# A helical minibinder against a MarR family transcriptional regulator

The starting design is a 67-residue minibinder that lays two helices against a largely helical site on its target, a MarR family transcriptional regulator. Every structure and binding outcome here comes from computation, not experiment.

Target: MDDQDPGLQLVHLLRAVTVELDLFAAEFAARNGLHSTDVRALIHLLDARRESVDATPGWLGAQLGVNSASTTALVDRLERLGLVRRERDTRDRRRVLLVVRDEAVTLGWSFFGPLIEEMVAEMRSFDEGELATVRRFLVAMRDVSEARRRVQRGGSGRAAGDGAGGSGGR

Starting design: DDDDEEDDRLYESQMRQLRRIADGSLDILENGEGASGATKREAIFTLLLTVFMMMKLFWEHFLRKNR

Structure prediction before any mutation:
Amino acid sequence: MDDQDPGLQLVHLLRAVTVELDLFAAEFAARNGLHSTDVRALIHLLDARRESVDATPGWLGAQLGVNSASTTALVDRLERLGLVRRERDTRDRRRVLLVVRDEAVTLGWSFFGPLIEEMVAEMRSFDEGELATVRRFLVAMRDVSEARRRVQRGGSGRAAGDGAGGSGGR
Amino acid sequence: DDDDEEDDRLYESQMRQLRRIADGSLDILENGEGASGATKREAIFTLLLTVFMMMKLFWEHFLRKNR
Repeated sequence: MDDQDPGLQLVHLLRAVTVELDLFAAEFAARNGLHSTDVRALIHLLDARRESVDATPGWLGAQLGVNSASTTALVDRLERLGLVRRERDTRDRRRVLLVVRDEAVTLGWSFFGPLIEEMVAEMRSFDEGELATVRRFLVAMRDVSEARRRVQRGGSGRAAGDGAGGSGGR
Repeated sequence: DDDDEEDDRLYESQMRQLRRIADGSLDILENGEGASGATKREAIFTLLLTVFMMMKLFWEHFLRKNR
């Protein structure tokens, strides 16, 4: 393996960048008393808000794979932290909807915003062609990674299906 | 062995959901020409949380498989 291979150097740098971003985001969670499941809940609720999906406690529990008691405890915690509120669905008063408060987004932006602004400022030292090349590289690496994973998962199914008259593992 | 298969299915399901959410956020940032600054800020926040959670879930899954 050639140490000076630009592709290998870029793979190592990509890993290093992802490690630093993970550590930065872990600090956000720690500062705000957020459990891993709390962050997952916020992600789903933000997505529901963007997609205009009715986010009931039952829906949220299903997304997280947790029972109703755990969902209630989680929502109580997020509400206590001022990040989520419950509101009655005006179209169906039997339902309670869960809404991410704007304060949660503001809190997140106050923590992540300076990092984003510094990164964008650094990107201004690159011209449009250089940034387009970087975008193409990152998309290609994502696509290669996804395709290889599908081959690893699909290999047993394809092997089972290739035999004419052979029994599938189904 | 059965517990490992169930853990793998749960992990993959969670990762699929997170990737979908991240893709939606990226779509707003790349193709949301008329999107407000507030909408773009929310999409960035969602994307960062999602990537963080994907990395955390990956690491936790890896440790379970190796411990």

On the binder's first helix, Q14, Q17, L18, I21, S25 and I28 follow the target from R40 to R50. On the second, F45, L48 and L49 meet a nonpolar surface that includes target F28, V39, I43, L46 and F112, while E42 forms a salt bridge with target R49. Farther along, binder F52 and M55 lie by target A25 and D22, respectively. All mutations are in the binder.

1. R41→K alters a second-helix residue that rests on target W109. Predicted binding is essentially unchanged, and the starting design remains the current lead. Lysine meets the same ring, so either long, basic side chain seems to serve.

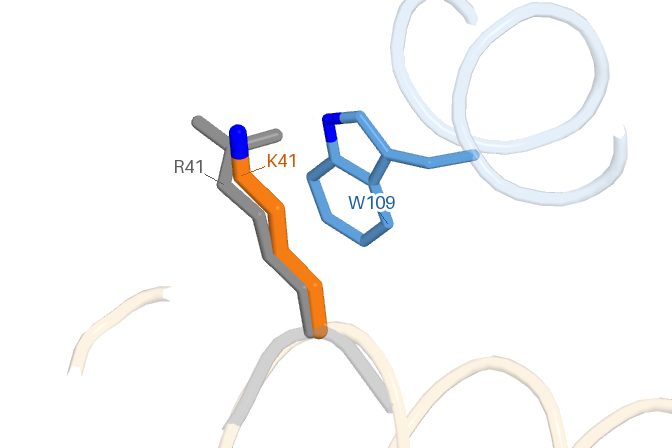
R41→K beside target W109, with the old side chain in gray, the new one in orange and the target in blue. These views use one predicted model apiece and draw its polar contacts as dashes; the text goes by what most predictions agree on, which may be fewer bonds.

2. F52→M replaces a second-helix ring lying against target A25 and A26. The calculation has no clear preference, and the mutation is not kept. Methionine touches target A25 and V39, apparently trading one nonpolar contact for a comparable one.

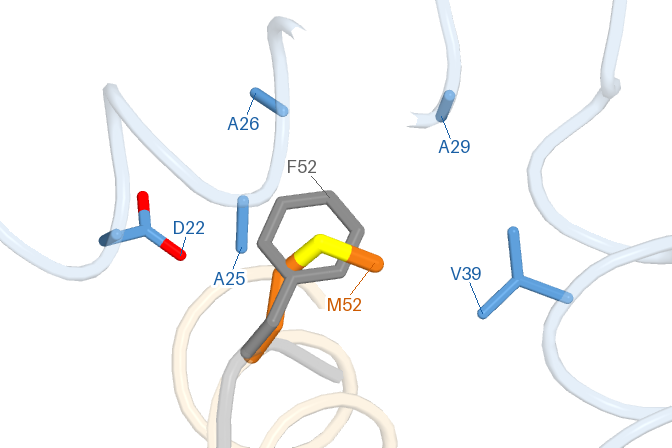
F52→M with target D22, A25, A26, A29 and V39.

3. Q17→Y puts an aromatic ring where the first helix meets target H44. The result is neutral in silico, so glutamine stays. Tyrosine leans on the same histidine and finds no new partner for its extra bulk.

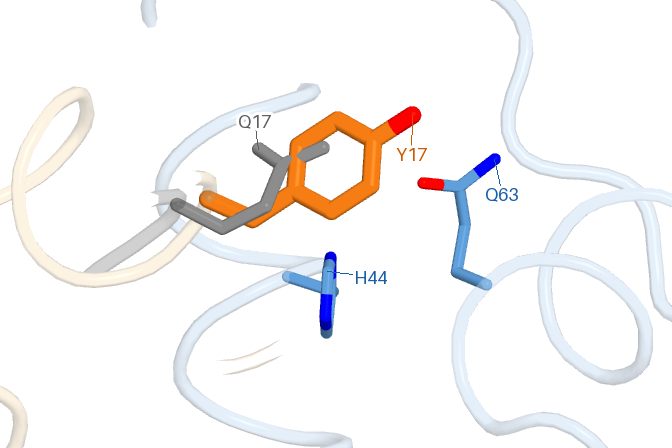
Q17→Y near target H44 and Q63.

4. F45→L shrinks a second-helix side chain set among target F28, L46, V105, G108 and F112. It is predicted to be tolerated, though the current lead stands. Leucine loses target F28 and L46 but holds the others, suggesting that a smaller hydrophobic group can suffice.

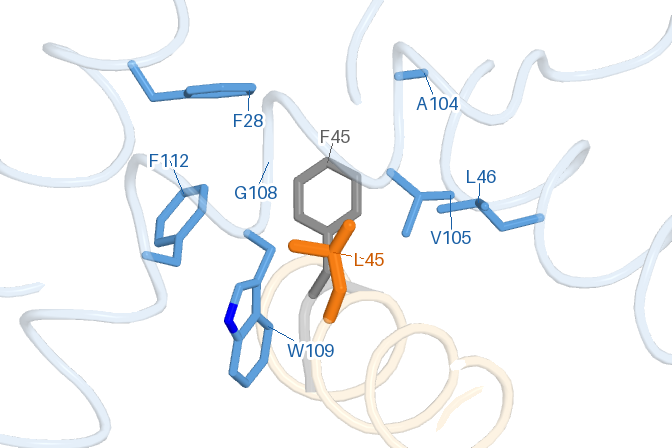
F45→L amid target F28, L46, V105, G108 and F112.

5. F52→N exchanges the ring on target A25 and A26 for a small amide. Predicted binding is stronger, and this design becomes the current lead. Asparagine stays against target A25 and hydrogen-bonds to both the side chain and the backbone of target D22. These bonds, which the phenylalanine and methionine side chains cannot donate, probably explain the gain.

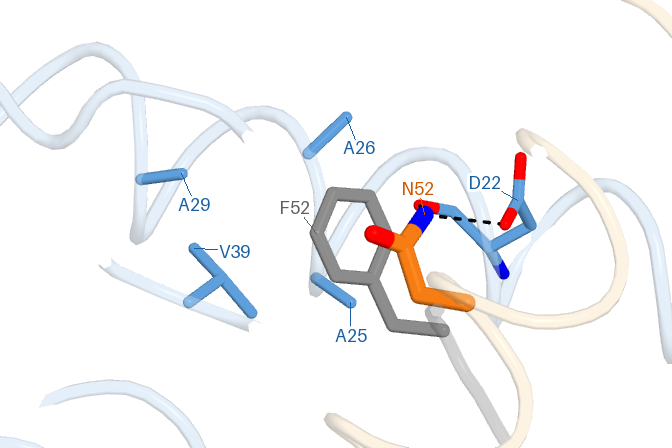
F52→N with target D22, A25, A26, A29 and V39.

6. R19→K + I21→S + G24→A + N52→G alters both helices. R19 pairs with target E146 near R149, I21 lies on target I43 and D47 with a backbone hydrogen bond to R50, G24 grazes that arginine, and N52 bonds to target D22. The predicted loss is large, and the set is dropped. S21 hydrogen-bonds to target D47 but gives up the isoleucine's contacts, while K19, A24 and G52 only brush the target. Binder S25 also loses its bond to target R50. Lost packing and lost polar bonds may both contribute.

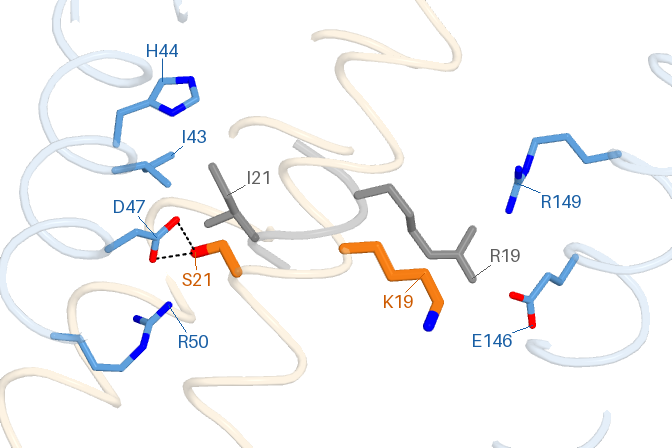
I21→S and R19→K with target I43, H44, D47, R50, E146 and R149.

7. M55→N changes a second-helix residue that now only skims target D22. The design is favored by the calculation and becomes the current lead. N55 settles against that aspartate and hydrogen-bonds to it, so an amide donor appears to suit the carboxylate better than a thioether does.

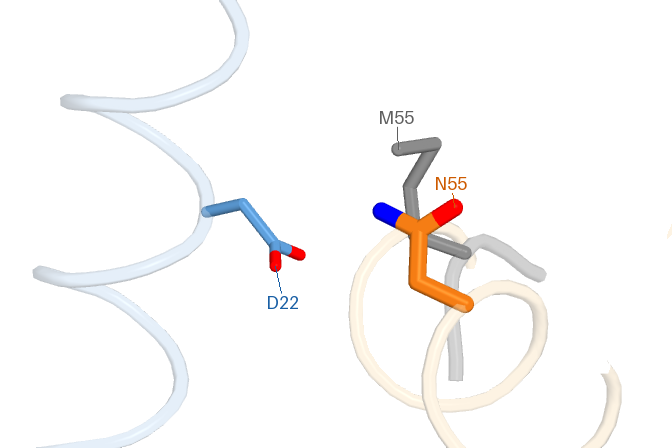
M55→N beside target D22.

8. I28→V trims a first-helix residue resting against target R50. Predicted binding hardly moves, and isoleucine is retained. Valine scarcely reaches the arginine, which suggests that this contact contributes little.

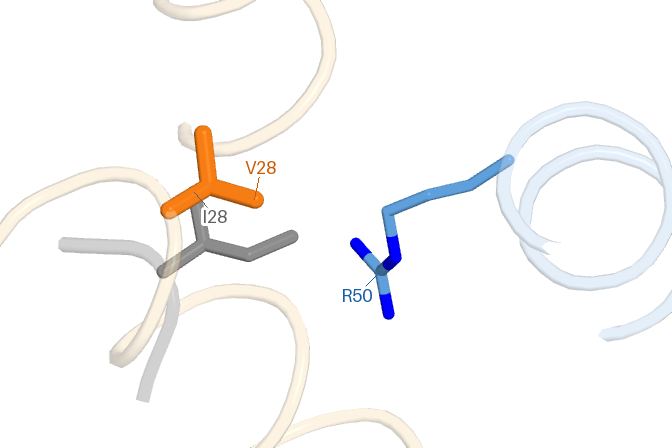
I28→V beside target R50.

9. L49→I shifts the branch point of a second-helix side chain seated on target F28, V39 and I43. It is strongly disfavored by the calculation and is discarded. The binder can no longer be placed reliably, so there are no new contacts to explain the result. Branching next to the backbone may fit this nonpolar patch poorly.

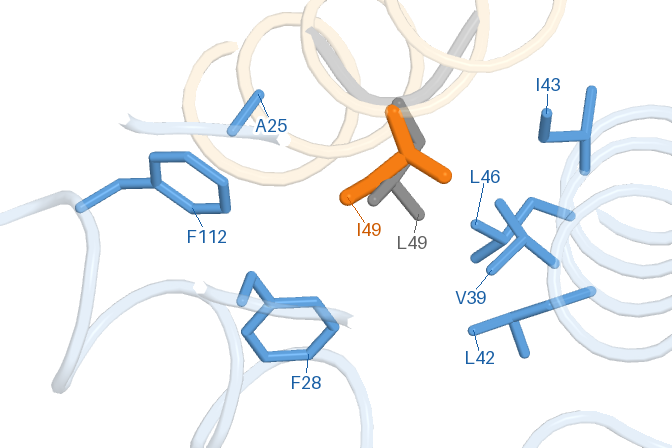
L49→I, overlaid on the earlier design's pose, among target F28, V39, L42, I43 and L46.

10. Q17→H + I21→V + F45→Y + N52→S spans the interface. Q17 touches target H44 and bonds to Q63, I21 meets target I43, D47 and R50, F45 sits in its nonpolar cluster, and N52 bonds to target D22. Predicted binding is much weaker, and the current lead holds. H17 bonds to target D47 instead of Q63, V21 and Y45 keep their predecessors' partners, and S52 retains only the side-chain bond to target D22. The contacts single out no cause, although placing a tyrosine hydroxyl in nonpolar surroundings could be costly.

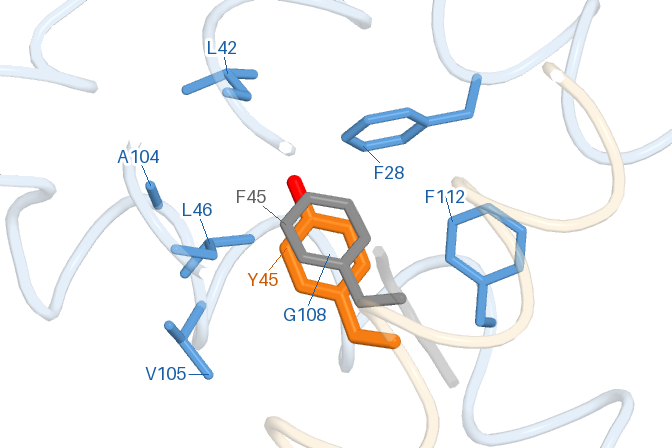
F45→Y amid target F28, L46, V105, G108 and F112.

11. Q14→Y + R41→L + E42→W + F45→W replaces the residues on target R40 and W109, the partner of target R49, and the ring beside target F112. The design underperforms badly in silico and is set aside. No dependable bound arrangement emerges. Crowding by the tryptophans and removal of the salt bridge are plausible causes that cannot be separated here.

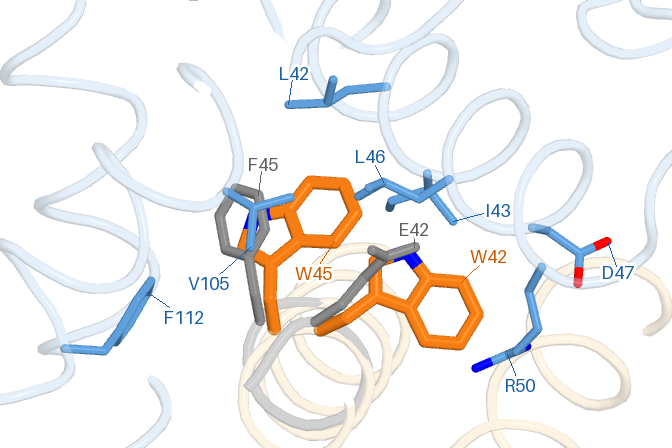
F45→W and E42→W, overlaid on the earlier design's pose, with target L42, I43, L46, V105 and F112.

12. I28→L reshapes the side chain lying on target R50. The calculation rates it about level with the current lead, which stays. Like valine, leucine makes only glancing contact, again implying a minor role for this position.

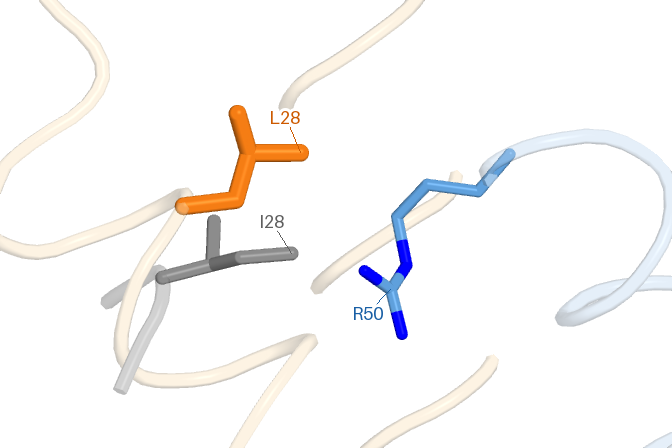
I28→L beside target R50.

13. L49→S puts a small polar group in place of the leucine on target F28, V39 and I43. It is predicted to be severely damaging and is not adopted. Serine reaches only target I43, and binder L18, I21 and F45 lose contacts too. Together with the isoleucine result, this suggests that both the hydrophobic bulk and the shape of leucine help seat the binder.

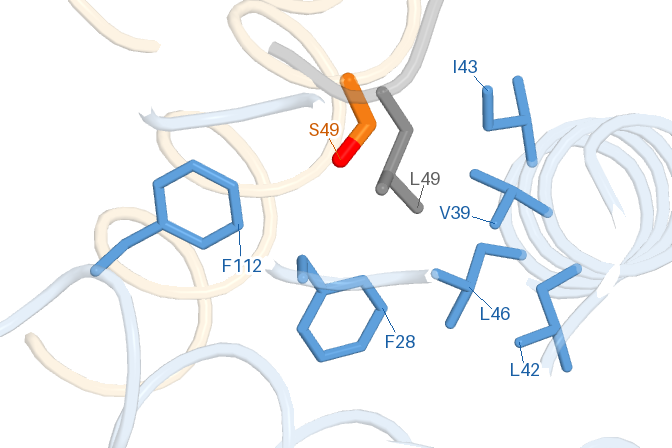
L49→S among target F28, V39, L42, I43, L46 and F112.

14. N55→I swaps the amide bonded to target D22 for a hydrocarbon. Predicted binding is weaker, so asparagine stays. Isoleucine still touches the aspartate but cannot hydrogen-bond to it. Since methionine also trails asparagine, the bond is probably what counts.

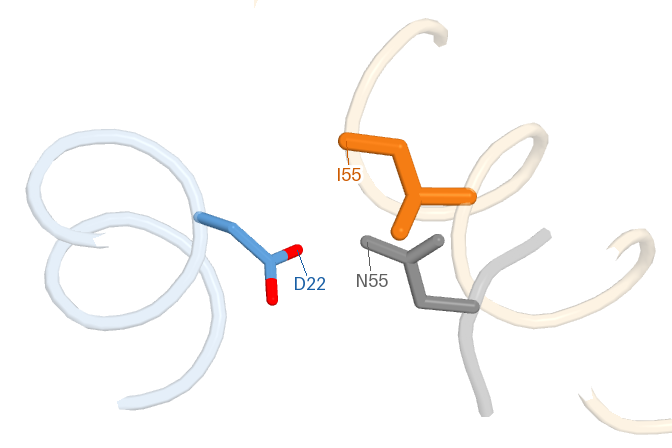
N55→I beside target D22.

15. R41→K + L48→F + N52→M + M53→E reworks the second helix. R41 rests on target W109, L48 on target F112, and M53 on target S36, V39, R40 and I43, while N52 bonds to target D22. The result is a predicted gain, and all four mutations pass into the current lead. F48 spreads across target L21, A25, F112, L115 and I116. E53 keeps the methionine's neighbors, adding a hydrogen bond to target S36 and a salt bridge to target R40. K41 stays on the tryptophan, and M52 lies on target A25 and A26 without the asparagine's bonds. Fuller packing and charge pairing plausibly outweigh that sacrifice, though neither F48 nor E53 is tested alone.

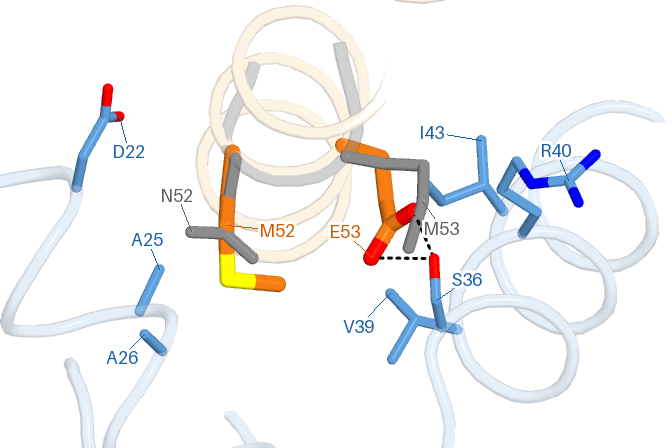
M53→E and N52→M with target D22, A25, A26, S36, V39, R40 and I43.

16. Q17→R + E30→A + E42→K + L57→R makes the binder more positive. Q17 grazes target H44 and Q63, E30 and E42 pair with target R142 and R49, respectively, and L57 leans on target R40. The calculation strongly disfavors the set, and none of it is kept. R17 gains nothing, A30 and K42 forfeit the salt bridges, and R57 brings like charge beside target R40, which loses its pairing with binder E53. A charge mismatch with this arginine-rich surface is the likely reason.

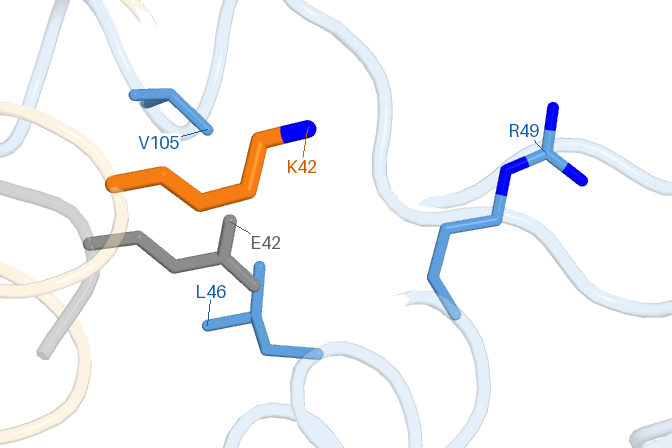
E42→K with target L46, R49 and V105.

17. R19→Y + I21→L + E42→D + F48→L changes the arginine near target R149, the isoleucine on target I43, H44 and D47, the partner of target R49, and the ring between target L21 and F112. A large predicted loss leaves the current lead in place. The binder's position becomes too uncertain for contacts to be read. A shorter acid and altered packing may contribute, but leucine at 48 is compatible with a defined complex in earlier designs and is unlikely to be the whole cause.

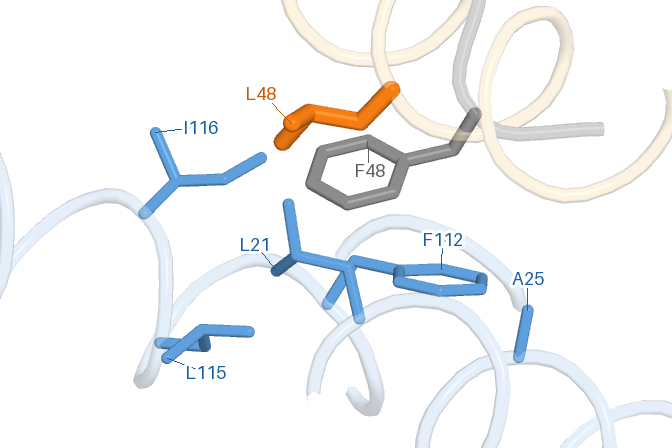
F48→L among target L21, A25, F112, L115 and I116.

The best design overall is design 15, which differs from the start by R41→K + L48→F + F52→M + M53→E + M55→N. Its predicted binding is far stronger than that of the starting design, and its interface is modelled with confidence.

Final design: DDDDEEDDRLYESQMRQLRRIADGSLDILENGEGASGATKKEAIFTLFLTVMEMNKLFWEHFLRKNR

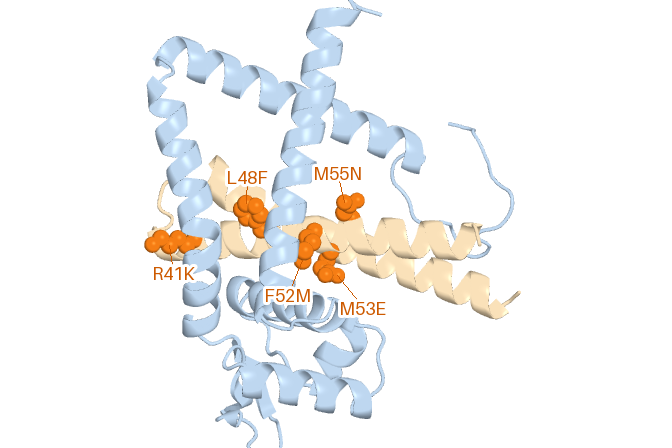
The final complex, with the target in pale blue, the binder in pale orange and the side chains that differ from the start as orange spheres.

Against this target, the predictions favor a hydrophobic center on the binder's second helix, formed by F45, F48 and L49. Position 49, facing target F28, V39 and I43, calls for leucine over isoleucine or serine, whereas 45 accepts leucine as well as phenylalanine. Around this center they favor matched polar groups: most clearly an amide at 55 for target D22 and, on the evidence of combined mutations, glutamates at 53, 42 and 30 for target R40, R49 and R142. Binder positions 17, 28 and 41 tolerate the single mutations tried. Position 52 benefits from asparagine as a single change, although the best design carries methionine. The combined mutations also argue, less specifically, against replacing I21, crowding 42 and 45 with larger rings, or setting positive charge opposite the target's arginines.